Q: What is the target, and where does the binder sit?

A: The target is a DUF934 domain-containing protein from Paracoccaceae, possibly just one domain of it. The site combines a helical surface with loops, mixing aromatic, aliphatic and charged side chains. A 64-residue minibinder meets it through its second and fourth helices. All structures and binding effects here are predicted by computation, not measured in a laboratory.

Q: These are the starting sequences.

Target: MTQLITRDGFVAETWPATGHIFDFDAYWLGHDLPEEEPLGVRLDVAQDAADIVPWFERLSLVVIPFASSADGRGFSLARQLRQLGYKGRIRAEGHVLVDQFRAALRVGIDEVEISDDQAARNPEEQWLAVSLSQSYQQRLFAAE

Binder: SDADADLSDEEIAALSLSEFTRRMQRLIRRGDRRGIAQAVRVGLASPDPYKRRFSRRVAEKVLQ

Here is the predicted structure of the unmutated complex.
């Protein structure tokens, strides 16, 4: 089992069981996929974000696997997707450390999916503490 | 049917990126090689760089 983490802490999965998440490398033509919603995609960290733009209006979820916390390409991919105009959910899946969570949120990742083992080692309050540290938005509220 | 009506080059060129991509996918699904070639030709000539990029990848994968 896994745990989802957002700016609001540990949350339940909202992606429906009937939703389809396709591996972009194998199915990017889309001809074998149903036209039903919701539709999601799993990307490799080496993926060129420009290849995803034709799908932006159909996608409700982009999943970026993090095989290693030391590999920053997943953060770069998320930033590029946002810069190109993707408005849906972005999920980082796998090896994301607590001290990387604020950076993930800043590049436009909405949620992180970790193992139950990591959730036991890094409980909700640790993730919340990092996400609540001073940010541009928090400083804007304080300056008023 | 109305959804799969043949389109002119001008009608294909006028599709949004999303509509263009979905039409290409339907053409591939039904094996319409002439329709695929038409859509690729129009897409490669498009001012939209994402239609060009997608069309190039389709041509390499499907029309080789």
């Amino acid at each position: 089992m896994t745990q989802l983490i957002t700016r609001d802490g540990f949350v339940a999965e909202t992606w429906p069981a009937t939703g389809h998440i396709f591996d972009f490398d194998a199915y990017w033509l889309g001809h074998d996929l149903p036209e039903e919603e919701p539709l999601g995609v799993r990307l490799d960290v080496a993926q060129d974000a420009a290849d995803i733009v034709p799908w932006f209006e159909r996608l409700s979820l982009v999943v970026i696997p993090f095989a290693s916390s030391a590999d920053g390409r997943g953060f770069s991919l998320a930033r590029q997707l946002r810069q190109l105009g993707y408005k849906g959910r972005i999920r980082a899946e796998g090896h994301v450390l607590v001290d990387q969570f604020r950076a993930a949120l800043r590049v436009g990742i909405d949620e992180v999916e970790i193992s139950d083992d990591q959730a036991a080692r890094n409980p909700e309050e640790q993730w919340l503490a990092v996400s609540l540290s001073q940010s541009y938005q928090q400083r804007l509220f304080a300056a008023e | 049917s109305d959804a799969d009506a043949d389109l002119s080059d001008e009608e294909i060129a006028a599709l949004s990126l999303s509509e263009f991509t979905r039409r290409m996918q339907r053409l591939i699904r039904r094996g319409d090689r002439r329709g695929i070639a038409q859509a690729v030709r129009v897409g490669l000539a498009s001012p939209d760089p994402y239609k060009r990029r997608f069309s190039r990848r389709v041509a390499e994968k499907v029309l080789q």

With this binder as the baseline, what do the replacements S18D and R53A do?

A: The design comes out far behind in the prediction. Position 18, in helix 2, rests against target E57 either way. In helix 4, R53 forms salt bridges with target D48 and D51 and lies against A50, whereas alanine makes no lasting contact. Binder Q25 and V62 also lose touch with target L29. Leaving the acidic patch without its partner is a plausible cause.

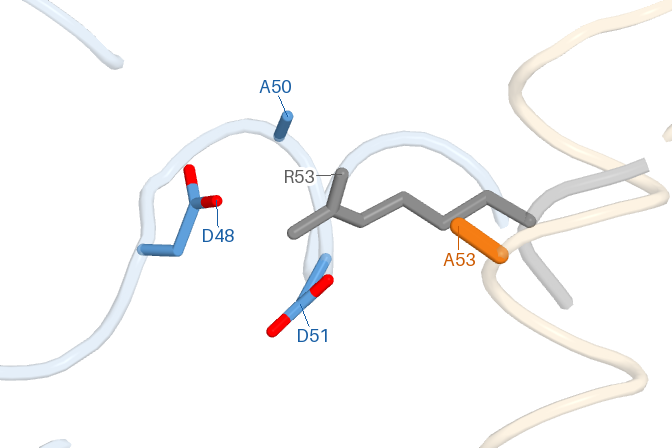
R53A beside target D48, A50 and D51, with the old side chain gray, the new one orange and target residues blue. Dashes in these pictures mark polar contacts in a single prediction; the text counts only contacts that most of the models share.

Q: What about Q25L with Y50M?

A: Predicted binding is greatly reduced, and the binder has no reliable placement. Q25, in helix 2, hydrogen-bonds to target R58 and the backbone of L29, which a leucine side chain cannot do. Methionine removes the helix 4 ring lying against target A50 and V53. Either loss could matter.

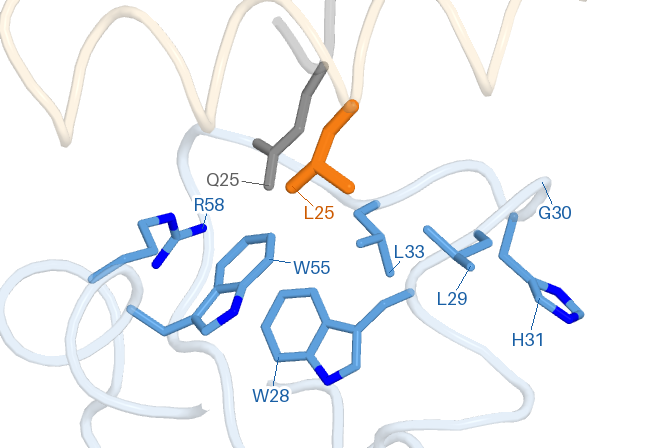
Q25L with target L29, G30 and R58.

Q: And Q25E with Y50F?

A: This design is predicted to bind more tightly and becomes the baseline. E25 trades glutamine's contacts for a salt bridge with target R58 and hydrogen bonds to Y27 and W55. F50, lacking the hydroxyl, stays against target V53. Binder T21 and F54 gain contact with target W55, and binder R29 pairs with target D32, although binder I28 and V62 lose their loop contacts. A carboxylate plausibly suits this cluster of hydrogen-bond donors, but neither replacement is tested alone.

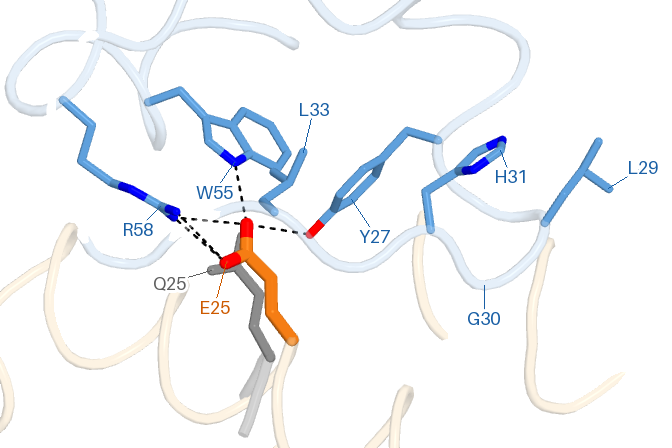
Q25E with target Y27, W55 and R58.

Q: How do S18E and R22H fare in helix 2?

A: They fall far behind in the prediction, with no dependable binding arrangement. S18 only grazes the target, while R22 pairs with target E35 and lies along R58 despite their shared charge. Histidine is shorter and mostly neutral, so it may supply neither the reach nor the charge.

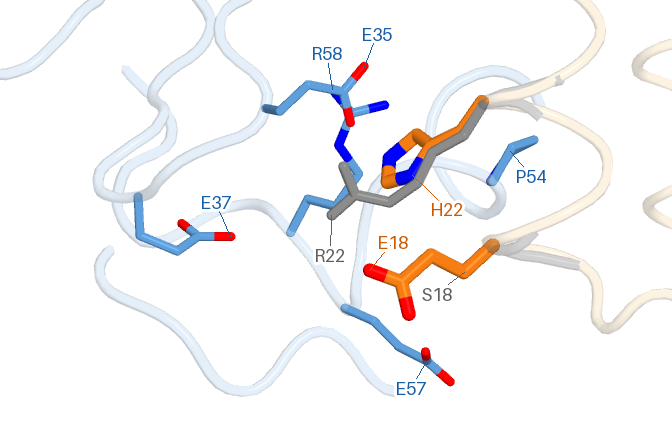
S18E and R22H overlaid on the baseline pose, near target E35, E57 and R58.

Q: What happens with R22Q and R26H?

A: Predicted binding drops sharply, and the binder's position is uncertain. R22 again gives up the charge that pairs with target E35, while R26, one turn along, only brushes that residue. Losing positive charge beside an acidic loop may contribute.

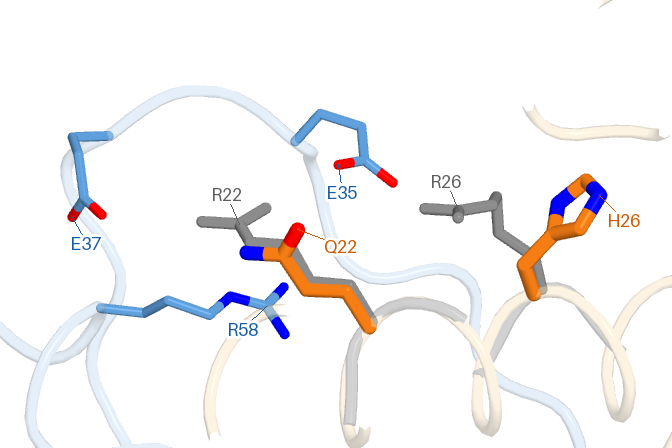
R22Q and R26H overlaid on the baseline pose, near target E35, E37 and R58.

Q: And I28M with R53M?

A: The design is predicted to bind much more weakly, without a trustworthy pose. Binder I28 has no persistent contact in this baseline, so suspicion falls on position 53. Methionine keeps much of arginine's length but cannot form salt bridges with target D48 and D51.

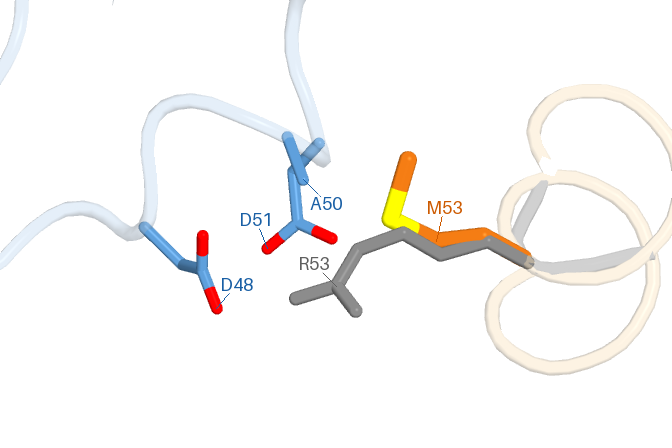
R53M overlaid on the baseline pose, near target D48, A50 and D51.

Q: What do L17I and F54T do?

A: They greatly reduce predicted binding and leave the placement unresolved. L17, in helix 2, covers target V53 and P54, while binder F54, in helix 4, nestles against target W28, P54 and W55. Small, polar threonine probably cannot fill the ring's space, and isoleucine's branch near the backbone may also fit poorly.

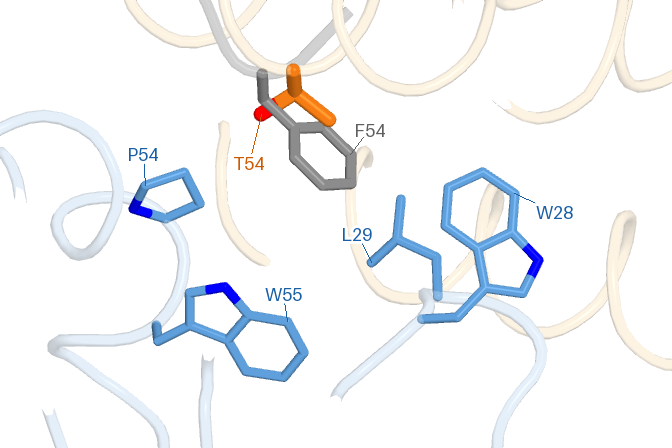
F54T with target W28, P54 and W55.

Q: What about F50W and R53Y in helix 4?

A: The pair comes out far behind in the prediction, and no convincing pose emerges. Tryptophan may crowd the spot where F50 meets target V53. Tyrosine can hydrogen-bond, but lacks the charge that R53 offers target D48 and D51.

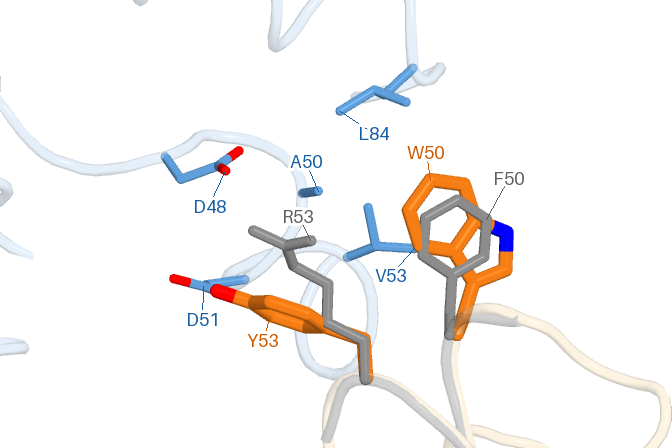
F50W and R53Y overlaid on the baseline pose, near target D48, D51, V53 and L84.

Q: And A3L with S18D?

A: Predicted binding is improved, and both replacements join the baseline. Position 3, in a binder loop, has no steady target contact before or after. Where serine only skims the surface, D18 forms a salt bridge with target R58, despite lying against the like-charged E57. That bridge is the likeliest explanation, though an indirect effect of L3 is possible. It also points to R53A as the trouble in the earlier design containing S18D.

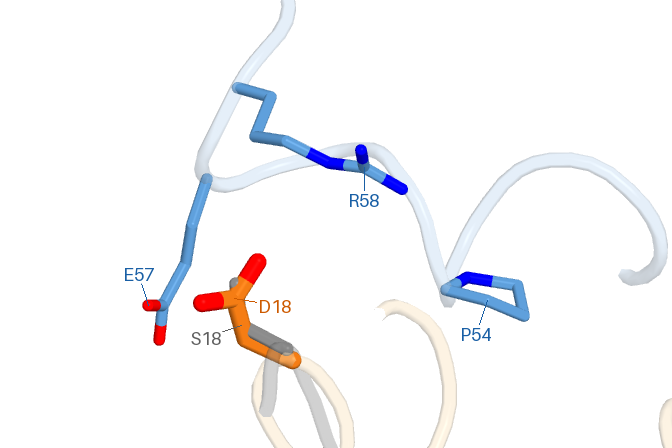
S18D with target P54, E57 and R58.

Q: What follows from E10A and R29K?

A: Predicted binding is essentially unchanged, so the baseline stays. Position 10, in helix 1, makes no lasting target contact with either residue. In helix 2, K29 preserves arginine's packing and salt bridge with target D32, suggesting that either positive side chain serves.

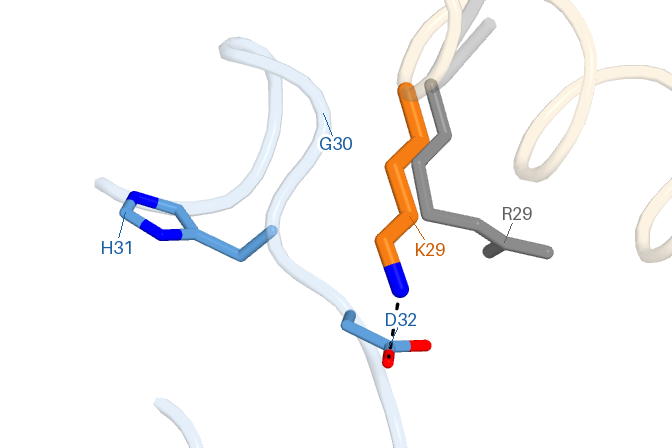
R29K with target G30, H31 and D32.

Q: How about D18G with V58A?

A: This design is predicted to bind more weakly. Glycine gives up the salt bridge with target R58, only grazes P54, and tends to destabilize helices. In helix 4, binder V58 rests on target W28, while the smaller alanine merely brushes L29. Lost charge pairing and lost packing may each contribute.

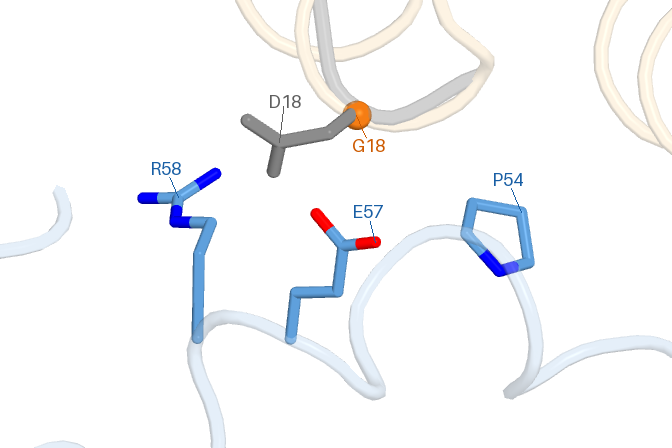
D18G with target P54, E57 and R58.

Q: What do E25Q and F50Y do?

A: Restoring these starting residues puts the design far behind in the prediction. Q25 hydrogen-bonds to target R58 and the backbone of Y27, but loses the salt bridge and the bond to W55. F50 now touches target A50, V53 and L84, whereas tyrosine keeps only V53. This supports the E25 and F50 combination without separating their contributions.

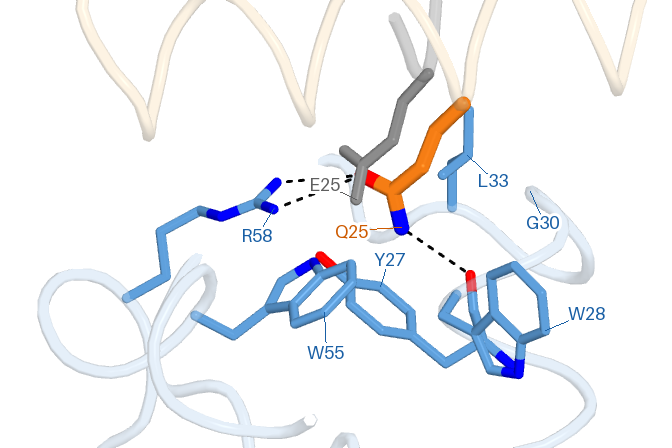
E25Q with target Y27, W55 and R58.

Q: And R22S with E25P?

A: Predicted binding is greatly reduced, with no credible placement. Serine is probably too short to lie along target R58 as R22 does. Proline removes E25's bonds to target Y27, W55 and R58, and may kink helix 2.

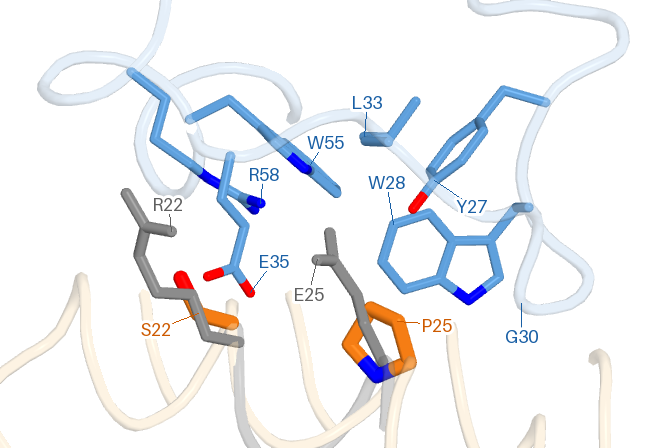
R22S and E25P overlaid on the baseline pose, near target Y27, W55 and R58.

Q: What about D18E with E25D?

A: The design is predicted to bind much more weakly. The longer E18 touches target R58 but no longer forms a salt bridge. The shorter D25 retains its bonds to target Y27, W55 and R58. Elsewhere, the binder gains contacts with target E37 and Y27 while losing packing against D32 and L84. These mixed changes do not fully explain so large a drop, though side-chain length appears to matter.

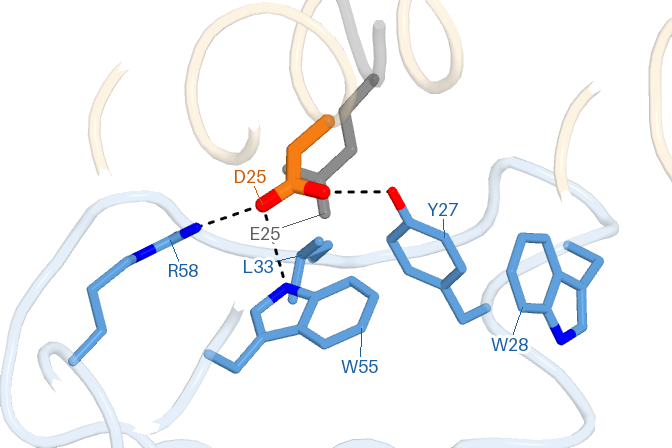
E25D with target Y27, W55 and R58.

Q: How do R53N and R57I fare?

A: They come out far behind in the prediction, with the pose left in doubt. These helix 4 arginines both pair with target D51, and R53 also reaches D48. Neither asparagine nor isoleucine is charged, so the acidic patch presumably goes unpartnered.

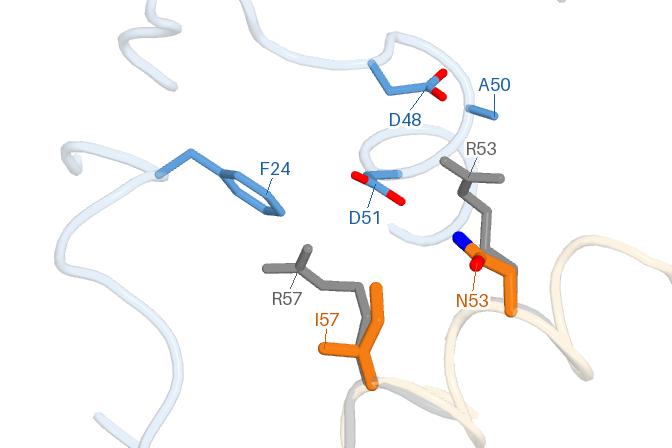
R53N and R57I overlaid on the baseline pose, near target D48, A50 and D51.

Q: And R26A with R57K?

A: Predicted binding stays about the same, and the baseline is kept. Alanine gives up the salt bridge that R26 makes with target E35 in this baseline, suggesting that it is dispensable. K57 maintains the bridge to target D51 and leans on W28, so lysine seems an adequate substitute.

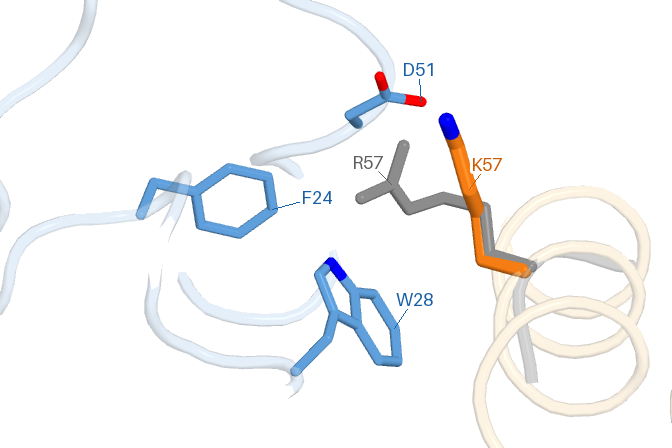
R57K with target F24, W28 and D51.

Q: What happens with L17V and R26K?

A: The design is predicted to bind far more weakly. V17 keeps contact with target P54 but loses V53, and K26 hardly reaches target E35. Binder D18 also loses its salt bridge to target R58. Since alanine is tolerated at position 26 in the previous design, the shortened side chain at 17 is the likelier cause.

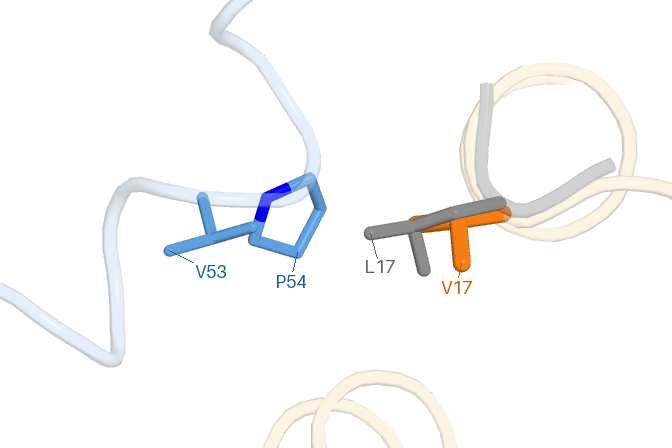
L17V with target V53 and P54.

Q: What about E25D with R53N?

A: Predicted binding is greatly reduced, and the binder shifts on the target. Neither new residue holds a steady contact, so the links from position 25 to target Y27, W55 and R58 disappear, as do those from position 53 to target D48 and D51. Binder D18 and F50 lose target R58 and L84, respectively. D25 keeps its bonds in the earlier design that retains R53, suggesting that R53 helps hold the pose.

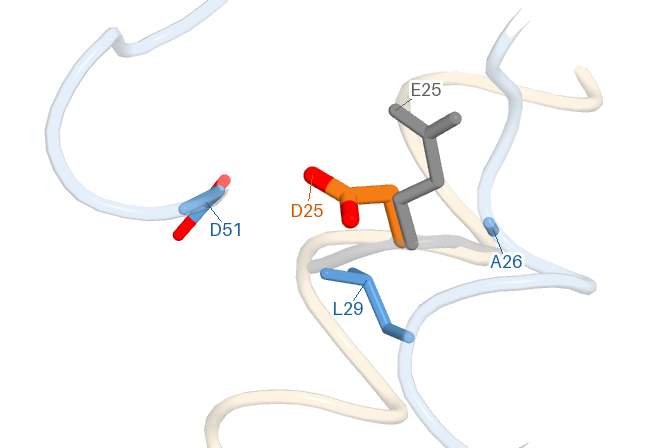
E25D with target A26, L29 and D51, the old binder overlaid on the new pose.

Q: And R53N with V58R?

A: This design lands far behind in the prediction, with no reliable pose. Asparagine again removes the charge facing target D48 and D51. Arginine at binder position 58 replaces a compact hydrophobic contact with target W28, and is probably too distant to stand in for R53.

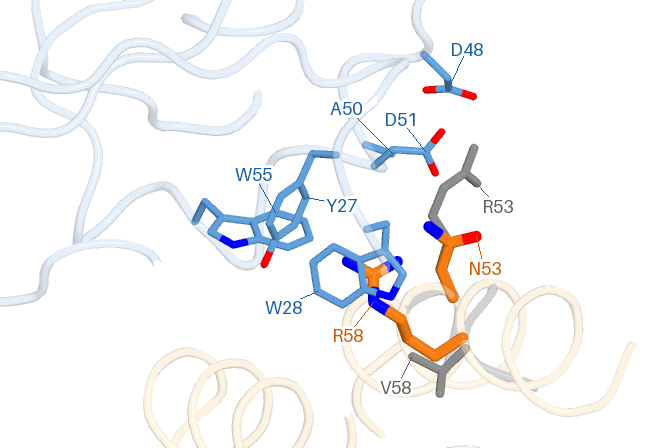
R53N and V58R overlaid on the baseline pose, near target W28, D48 and D51.

Q: Which design is best overall?

A: The baseline carrying A3L, S18D, Q25E and Y50F comes out ahead of the start in the prediction, with a confidently modelled interface.

Its sequence is: SDLDADLSDEEIAALSLDEFTRRMERLIRRGDRRGIAQAVRVGLASPDPFKRRFSRRVAEKVLQ

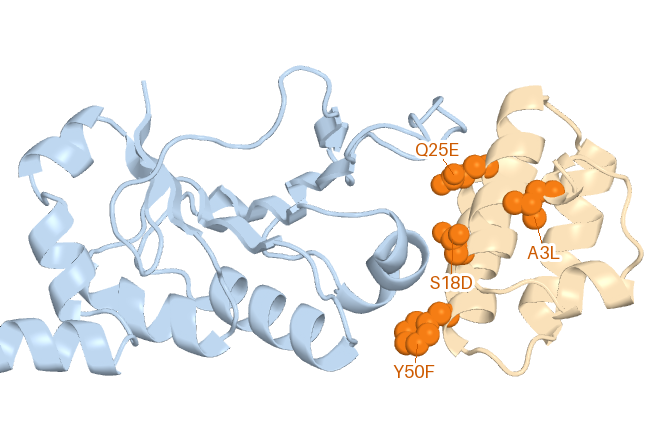
The final complex, with the target pale blue, the binder pale orange and side chains that differ from the start as orange spheres.

Q: What does this target want from a binder?

A: The predictions favor a hydrophobic center flanked by matched charges, although paired replacements leave individual contributions uncertain. At the center, they favor binder L17 against target V53 and P54, F50 against target A50, V53 and L84, F54 against target W28, P54 and W55, and V58 against target W28.

Around target R58, they favor a short acid at binder position 18 and a longer one at 25, where glutamate also hydrogen-bonds to target Y27 and W55. Binder R22 lies alongside and is worth keeping, as every design replacing it falls far behind in the prediction. The same holds for binder R53, which faces target D48 and D51. Arginine or lysine appears to serve at binder positions 29 and 57, opposite target D32 and D51, while positions 10 and 26 appear to accept alanine.

The predictions argue against removing the charge at binder positions 22, 25 or 53, swapping the acid lengths at 18 and 25, shrinking the hydrophobic side chains, or putting proline into helix 2.